Researcher: The target is a DUF503 domain-containing protein from Tissierellia: MRVIAVNIIFRLYEVFSLKEKRSIKRKVIERIKNKFNISIAETGSMDSLTTLEISFSAVSNDYKHLDEIYQNVINFIESNFMLEIVDVQKEFL

The starting antibody Fv, numbered sequentially along each chain, is: VH: QVQLVQSGAEVKKPGASVKVSCKAFGYTFTSYGIHWVRQAPGQGLEWVGWINPKKGKTNYAQKFQGRVTMTRDTSISTAYMELSRLRSDDTAVYYCARDDRKMNRLDIWGQGTMVTVSS VL: DIQMTQSPSSVSASVGDRVTIACRASESVASALNWYQQRPGKAPQLLIYAASHLQSGVPSRFSGSGSGTDFTLTINSLQPEDFATYYCQQLFYLPLTFGGGTKLEIK

Predicted structure:
Amino acid sequence: MRVIAVNIIFRLYEVFSLKEKRSIKRKVIERIKNKFNISIAETGSMDSLTTLEISFSAVSNDYKHLDEIYQNVINFIESNFMLEIVDVQKEFL
Amino acid sequence: QVQLVQSGAEVKKPGASVKVSCKAFGYTFTSYGIHWVRQAPGQGLEWVGWINPKKGKTNYAQKFQGRVTMTRDTSISTAYMELSRLRSDDTAVYYCARDDRKMNRLDIWGQGTMVTVSS
Amino acid sequence: DIQMTQSPSSVSASVGDRVTIACRASESVASALNWYQQRPGKAPQLLIYAASHLQSGVPSRFSGSGSGTDFTLTINSLQPEDFATYYCQQLFYLPLTFGGGTKLEIK
């Protein structure tokens, strides 16, 4: 059993309430969940109006397959949203 | 003065290609995205795609995928859009616009480049 | 793709009138909604960004409101230079999409 864990930090601009941030977060997570078989959630920076922190994980018997999932999720985000990714941390477990 | 200056009008035959340039003045070219938007005569605005000038990464509207290529030359602060296999319905004014990602806006627009496709 | 629906498609008004233009997104775009003015033969010019923020140099008679799916541009006292076409645009999802435009004409 092999696992990938990924933490993604987005910078937010012109977000003036946590209600607005939650709307952004919900849409991002829903679109990714609809496309990929992964576990995903907001995992930090909960009170920040300038940062959105999302993590996801996946399981497989093959690290190459996990890396493909990782690349495809990042590409999907960059192809579907006008959001700035400022940091990505990935770890194989 | 912050501005975007585009190349001149083009007349092309169906099946040809066109390459439009967009030169940036008065700001750090690599700090802002460049979008391309077109407008057919008497019609509304249509997004073609965009480029990140720092990294060269692009995203194109599906309608243009396979026919459009967006590039840049950072040494002369210039973005390019090339559209191939031209058709008469590609006749439009093509605009470049600067993306101020910090404020999510297209704040500076080029003057437009008329591309006419006719036999 | 996100559909942006503007209404009305055209409006006839007099100098001094108040005009309201509506824009609806097919799904929420949060506040990632811009308004542009385009005079005949000219490039679009940004009026409002982030739904309600006035671009530098734009007269205060222009205002924007709304969030999510429903947005409004208001011009409080029309001036002769305001007769132009107005476009809304979302920039949360790719591809970026524009409304069909609202042509504002002299009555």
């Amino acid at each position: 059993m092999r696992v990938i864990a990924v933490n993604i930090i987005f910078r937010l601009y012109e977000v003036f309430s946590l209600k607005e941030k939650r709307s952004i977060k919900r849409k991002v997570i829903e679109r990714i969940k609809n496309k990929f078989n992964i576990s995903i959630a907001e995992t930090g920076s909960m009170d920040s109006l300038t940062t959105l922190e999302i993590s996801f994980s996946a399981v497989s018997n093959d690290y190459k397959h996990l890396d493909e999932i990782y690349q495809n999720v990042i590409n999907f985000i960059e192809s579907n949203f006008m959001l700035e990714i400022v940091d990505v941390q990935k770890e194989f477990l | 003065q912050v501005q975007l200056v585009q190349s001149g009008a083009e007349v092309k035959k169906p099946g040809a290609s066109v390459k439009v340039s967009c030169k940036a003045f008065g700001y750090t070219f690599t700090s802002y995205g460049i979008h391309w938007v077109r407008q057919a005569p008497g019609q509304g605005l249509e997004w073609v795609g965009w480029i990140n000038p720092k990294k060269g990464k692009t995203n194109y509207a599906q309608k243009f995928q396979g026919r459009v290529t967006m590039t840049r030359d950072t040494s002369i602060s210039t973005a390019y859009m090339e559209l191939s296999r031209l058709r008469s319905d590609d006749t439009a004014v093509y605009y470049c616009a600067r993306d101020d990602r910090k404020m999510n806006r297209l704040d500076i627009w080029g003057q437009g480049t008329m591309v006419t496709v006719s036999s | 793709d996100i559909q942006m629906t503007q209404s009305p498609s055209s409006v006839s008004a007099s100098v001094g009138d108040r005009v309201t233009i509506a824009c609806r997104a097919s799904e929420s775009v949060a506040s990632a909604l811009n308004w542009y003015q385009q005079r005949p033969g000219k490039a679009p010019q940004l009026l409002i960004y982030a739904a309600s923020h006035l671009q530098s140099g734009v007269p205060s008679r222009f205002s924007g409101s709304g969030s999510g799916t429903d947005f409004t541009l208001t011009i409080n006292s029309l001036q002769p230079e305001d007769f132009a076409t107005y476009y809304c645009q979302q920039l949360f999802y790719l591809p970026l999409t524009f409304g069909g435009g609202t042509k504002l004409e002299i009555k």

Modeller: All structures and binding outcomes here are computed predictions, not measurements.

Researcher: Light-chain Y93, in CDR-L3, rests against target R31 and F81. What does Y93->F do?

Modeller: It is predicted to stabilize the complex and becomes the baseline. The ring keeps both neighbours and adds target K27, which also gains a salt bridge with light-chain E27. Losing the hydroxyl probably helps it settle among the hydrocarbon stems of lysine and arginine.

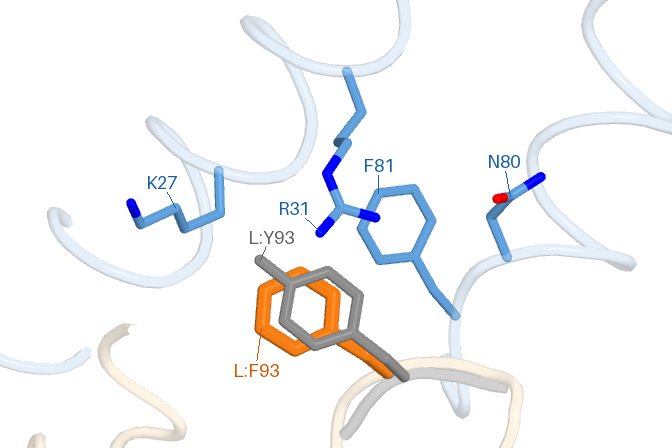
Light-chain Y93->F, old side chain gray and new orange, with target K27, R31 and F81 in blue. These views use one predicted model apiece and draw its polar contacts as dashes; some don't hold up in repeat predictions, and the text doesn't count them.

Researcher: Light-chain L94 contacts target S79 through M82, with a backbone hydrogen bond to N80. What about L94->F?

Modeller: The predicted effect is neutral, so leucine stays. Phenylalanine makes the same contacts, suggesting that extra bulk adds little.

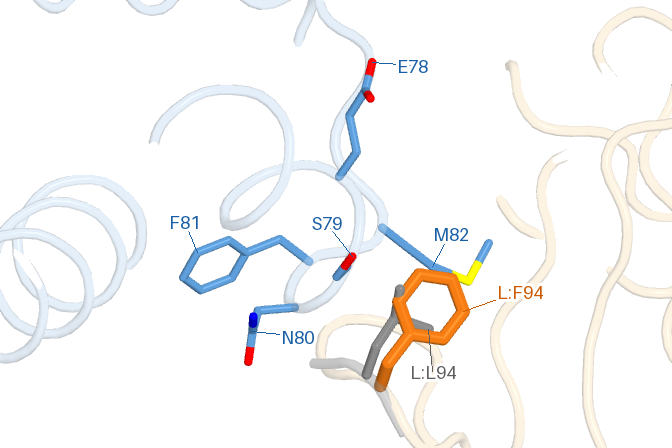
Light-chain L94->F beside target S79, N80, F81 and M82.

Researcher: Heavy-chain K57 bonds with target N75 and E78, while light-chain F93 touches target K27, R31 and F81. Suppose K57->R accompanies F93->S?

Modeller: The modelled interface deteriorates sharply, and the baseline stands. No reliable binding arrangement emerges. Losing the ring is a plausible cause, but the mutations cannot be separated.

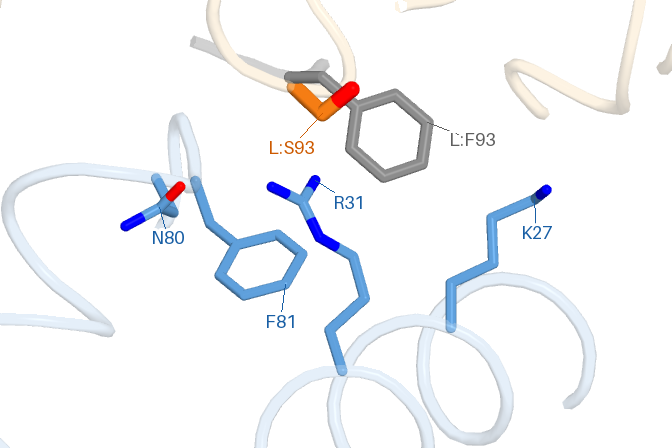
Light-chain F93->S with target K27, R31 and F81.

Researcher: Heavy-chain M103 only grazes target E14. How does M103->Y fare with light-chain F93->E, replacing that same ring?

Modeller: This is a far poorer predicted binder, and neither mutation is kept. Its placement is too uncertain to read contacts. Glutamate may be unable to replace the ring's packing despite the positive charges nearby, though the tyrosine could also contribute.

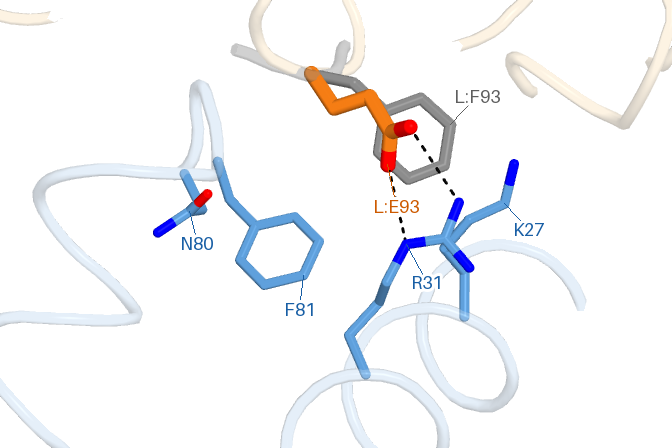
Light-chain F93->E with target K27, R31 and F81.

Researcher: Heavy-chain R101, in CDR-H3, brushes target Y13 and E84. What follows from R101->V?

Modeller: Predicted binding is essentially unchanged, and arginine remains. Valine skims target Y13, while light-chain Y49 gains contact with target E14. The long charged side chain seems to contribute little in this baseline.

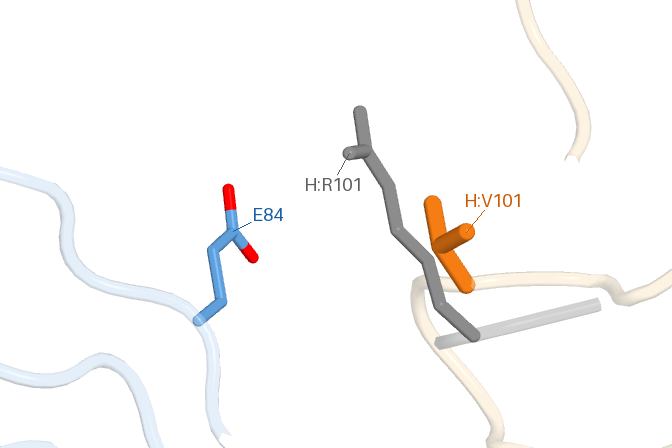
Heavy-chain R101->V near target E84.

Researcher: Light-chain A30, in CDR-L1, sits against the target's helical E20 and I24. And A30->F?

Modeller: The modelled interface improves greatly, making this the baseline. Phenylalanine retains those contacts and reaches target S23 and K27. It probably covers a stretch of helix that alanine's methyl group leaves exposed.

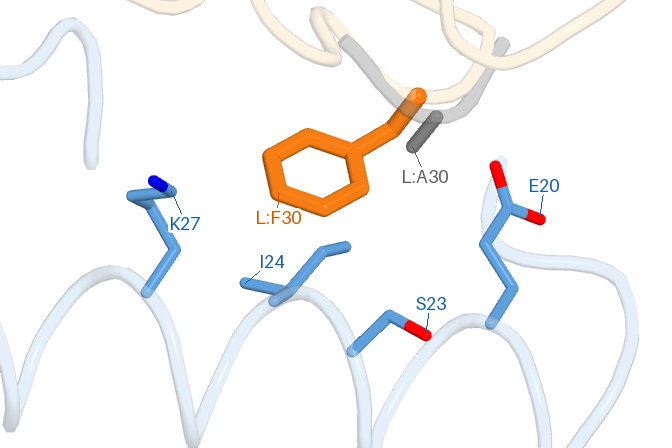
Light-chain A30->F beside target E20, S23, I24 and K27.

Researcher: Light-chain L96 has only marginal contact with target M82. What happens with L96->F?

Modeller: It is predicted to destabilize the complex severely, so leucine stays. The ring meets target M82, but light-chain L94 loses its packing on target F81 and M82. The added bulk appears to displace a useful neighbour.

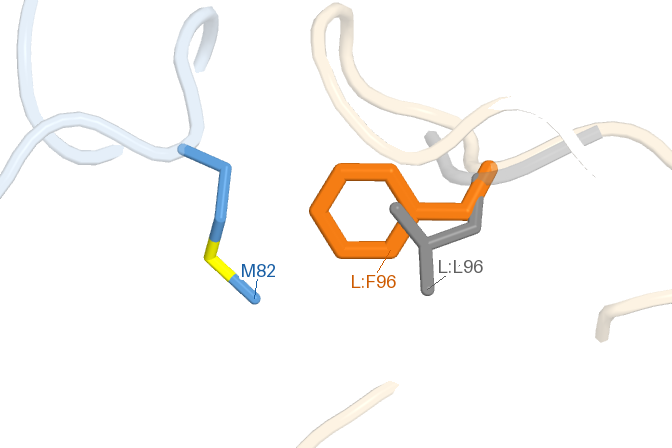
Light-chain L96->F near target M82.

Researcher: Heavy-chain K57 forms a salt bridge with target E78, and light-chain H53 leans on target F16. What about K57->Y with H53->W?

Modeller: The predicted effect is strongly negative, and both are dropped. Tyrosine contacts target N75, and tryptophan packs and hydrogen-bonds with target E14. The old contacts disappear, along with light-chain S31's hydrogen bonds to target E20. Those losses probably outweigh the gains, though either mutation could be responsible.

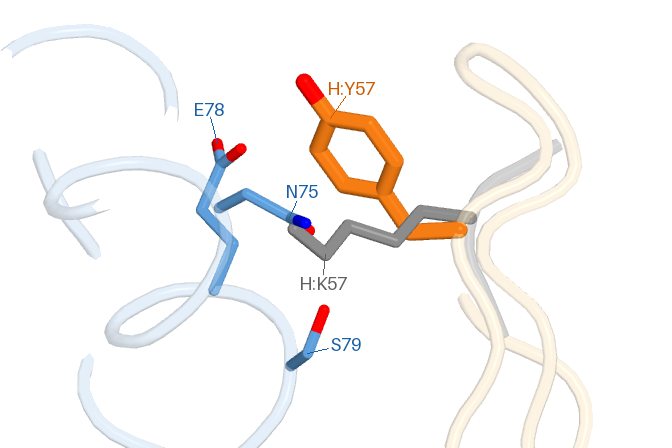
Heavy-chain K57->Y near target N75, E78 and S79, with the old binder laid onto the new pose.

Researcher: Light-chain F30 spans target E20, S23, I24 and K27. How does F30->L compare?

Modeller: It is a much poorer predicted binder, so phenylalanine remains. Leucine reaches only target S23 and I24. Light-chain F92 gains target K27 but loses L83, and other contacts with target E20 and M82 go too. A broad ring apparently covers this helix better than a branched side chain.

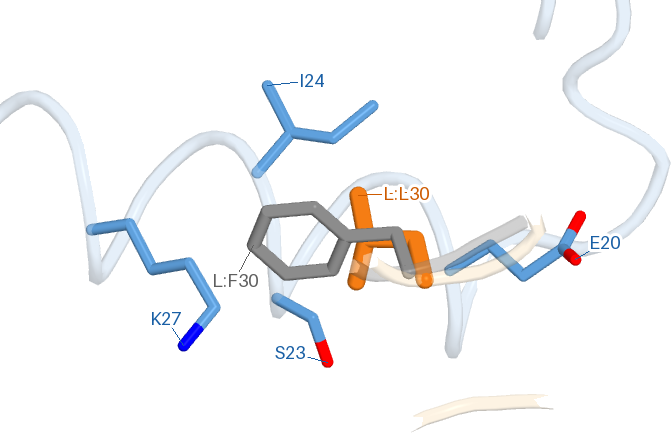
Light-chain F30->L beside target E20, S23, I24 and K27.

Researcher: Heavy-chain M103 and light-chain L91 just reach target E14 and M82, respectively. What do M103->K and L91->I do together?

Modeller: The predicted effect is positive, and both enter the baseline. Their own contacts stay faint, but heavy-chain N104 gains a hydrogen bond to target Y13's backbone, and light-chain S31 meets target F16. Lysine may suit the nearby glutamate, or the loops may settle differently; neither mutation can take sole credit.

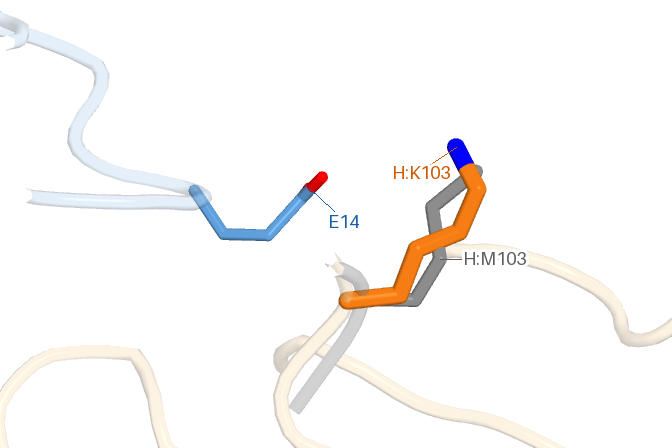
Heavy-chain M103->K near target E14.

Researcher: Heavy-chain N104 now holds that bond. Light-chain F92 lies against target I24, F81 and L83, bonding backbone to backbone with M82. What about N104->H plus F92->K?

Modeller: The pair is predicted to destabilize the complex greatly and is set aside. There is no dependable pose to inspect. Placing a charge in a hydrophobic patch is a likely cost, although histidine may share the blame.

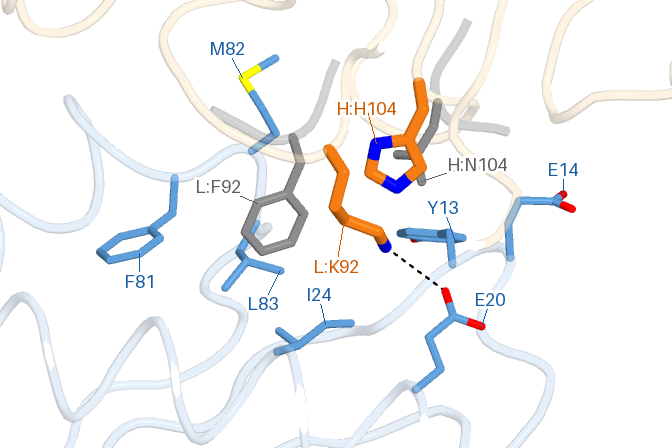
Light-chain F92->K and heavy-chain N104->H with target Y13, I24, F81, M82 and L83.

Researcher: Light-chain I91 scarcely reaches target M82. What does I91->Y change?

Modeller: The variant is a comparable predicted binder, so isoleucine stays. Tyrosine lies against target M82, and light-chain F92 adds target V28. The contacts don't explain why no benefit follows.

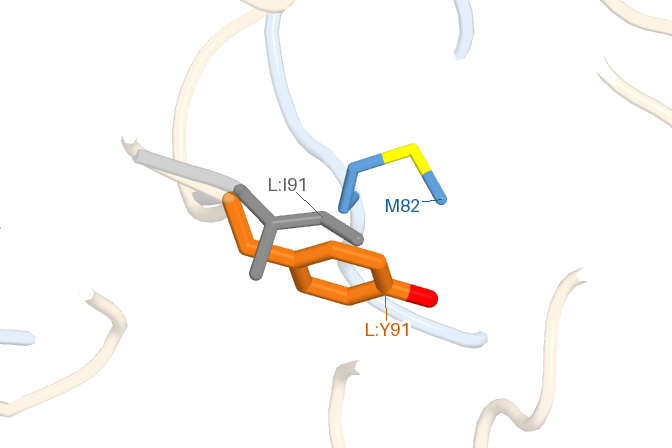
Light-chain I91->Y near target M82.

Researcher: Light-chain F93 sits among target K27, R31 and F81. How does F93->D fare alone?

Modeller: The modelled interface deteriorates badly, leaving the baseline unchanged. Aspartate forms salt bridges with target K27 and R31, and light-chain S28 and F92 also engage that lysine. However, the ring's packing and heavy-chain N104's hydrogen bond vanish. Charge pairing seems a poor substitute for nonpolar contact here.

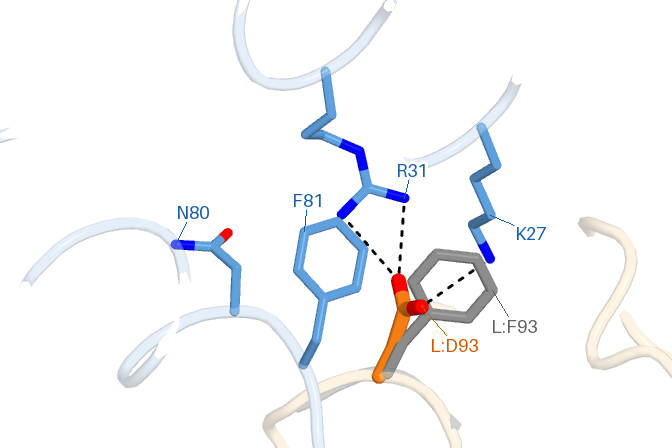
Light-chain F93->D with target K27, R31 and F81.

Researcher: Heavy-chain H35 touches target M82, and heavy-chain N104 bonds to target Y13's backbone. Suppose H35->E comes with N104->H?

Modeller: The predicted effect is negative, so neither is retained. The new histidine contacts target Y13 and E14 without that bond. Glutamate hardly reaches target M82, which also loses heavy-chain W50 and R101. A charge may disrupt the methionine's surroundings, but this pair doesn't isolate that effect.

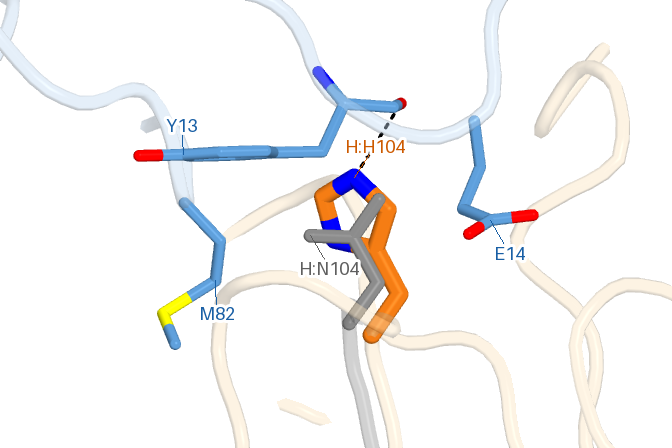
Heavy-chain N104->H with target Y13, E14 and M82.

Researcher: Heavy-chain K102 rests on target Y13. And K102->P?

Modeller: The modelled interface is about as good as before, and lysine stays. Proline keeps the contact, suggesting the charge is dispensable. Heavy-chain N104 loses its hydrogen bond at no evident cost.

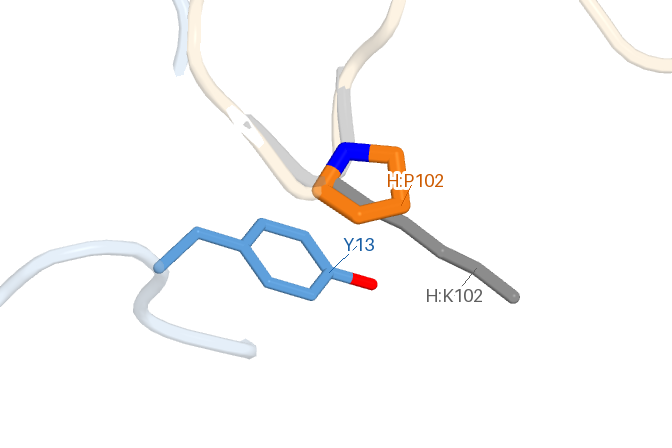
Heavy-chain K102->P beside target Y13.

Researcher: In this baseline, light-chain L96 sits against target M82. What about L96->E?

Modeller: That is a poorer predicted binder, so leucine remains. Glutamate only grazes target M82, which loses its contacts with heavy-chain H35 and R101. A carboxylate probably suits this nonpolar side chain poorly.

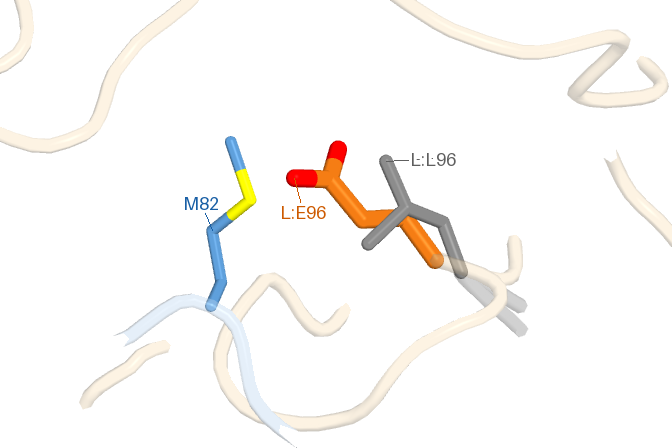
Light-chain L96->E near target M82.

Researcher: What does light-chain F93->I do where the ring meets target K27, R31 and F81?

Modeller: It is predicted to destabilize the complex substantially, and phenylalanine stays. Isoleucine keeps target R31 and F81 but misses K27. Elsewhere, contacts form with target K27, N75 and S79, while others with Y13, F16 and E20 break. Hydrophobicity alone seems insufficient without the ring's shape and reach.

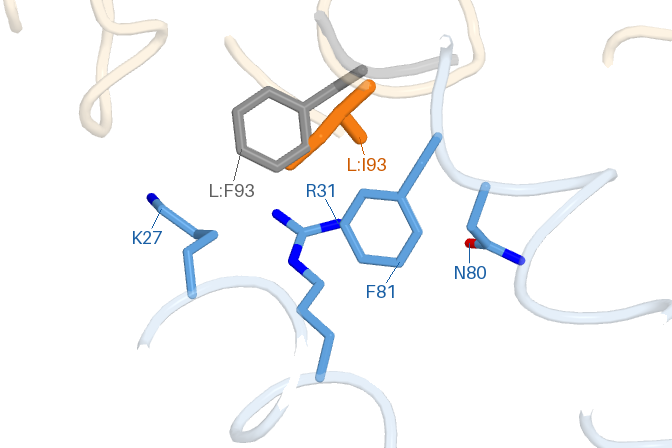
Light-chain F93->I with target K27, R31 and F81.

Researcher: Which variant is best overall?

Modeller: The one combining light-chain A30->F, L91->I and Y93->F with heavy-chain M103->K. It is a far better predicted binder than the start, with a confidently modelled interface. Its sequence is: VH: QVQLVQSGAEVKKPGASVKVSCKAFGYTFTSYGIHWVRQAPGQGLEWVGWINPKKGKTNYAQKFQGRVTMTRDTSISTAYMELSRLRSDDTAVYYCARDDRKKNRLDIWGQGTMVTVSS VL: DIQMTQSPSSVSASVGDRVTIACRASESVFSALNWYQQRPGKAPQLLIYAASHLQSGVPSRFSGSGSGTDFTLTINSLQPEDFATYYCQQIFFLPLTFGGGTKLEIK

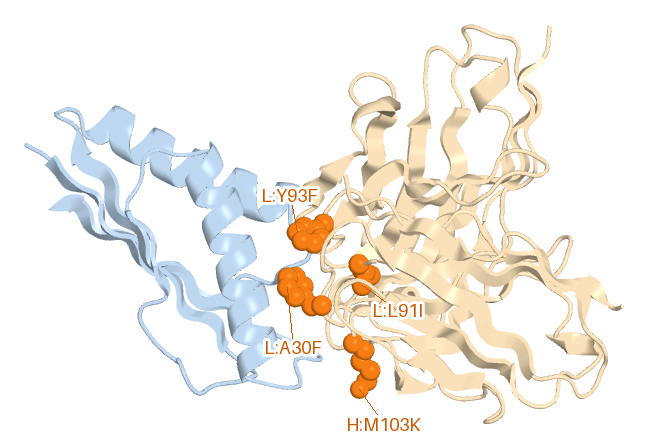
The final complex, target pale blue and binder pale orange, with side chains that differ from the start as orange spheres.

Researcher: What does this target want from a binder?

Modeller: The predictions favor phenylalanine at light-chain 30, covering the target helix from E20 to K27, and at light-chain 93, against target K27, R31 and F81. Hydrophobic light-chain F92 and L94 flank the latter and make backbone hydrogen bonds with target M82 and N80. Light-chain L96 and heavy-chain H35, W50 and R101 surround target M82. Salt bridges join heavy-chain K57 to target E78, and light-chain E27 to target K27 and R31.

Light-chain 91 and 94 and heavy-chain 101 and 102 tolerate the replacements tried. The predictions disfavor trading the ring at light-chain 30 or 93 for a branched side chain, swapping packing for charge at light-chain 93, and putting extra bulk or an acid at light-chain 96. Paired mutations also suggest, less firmly, avoiding charge at light-chain 92 and heavy-chain 35.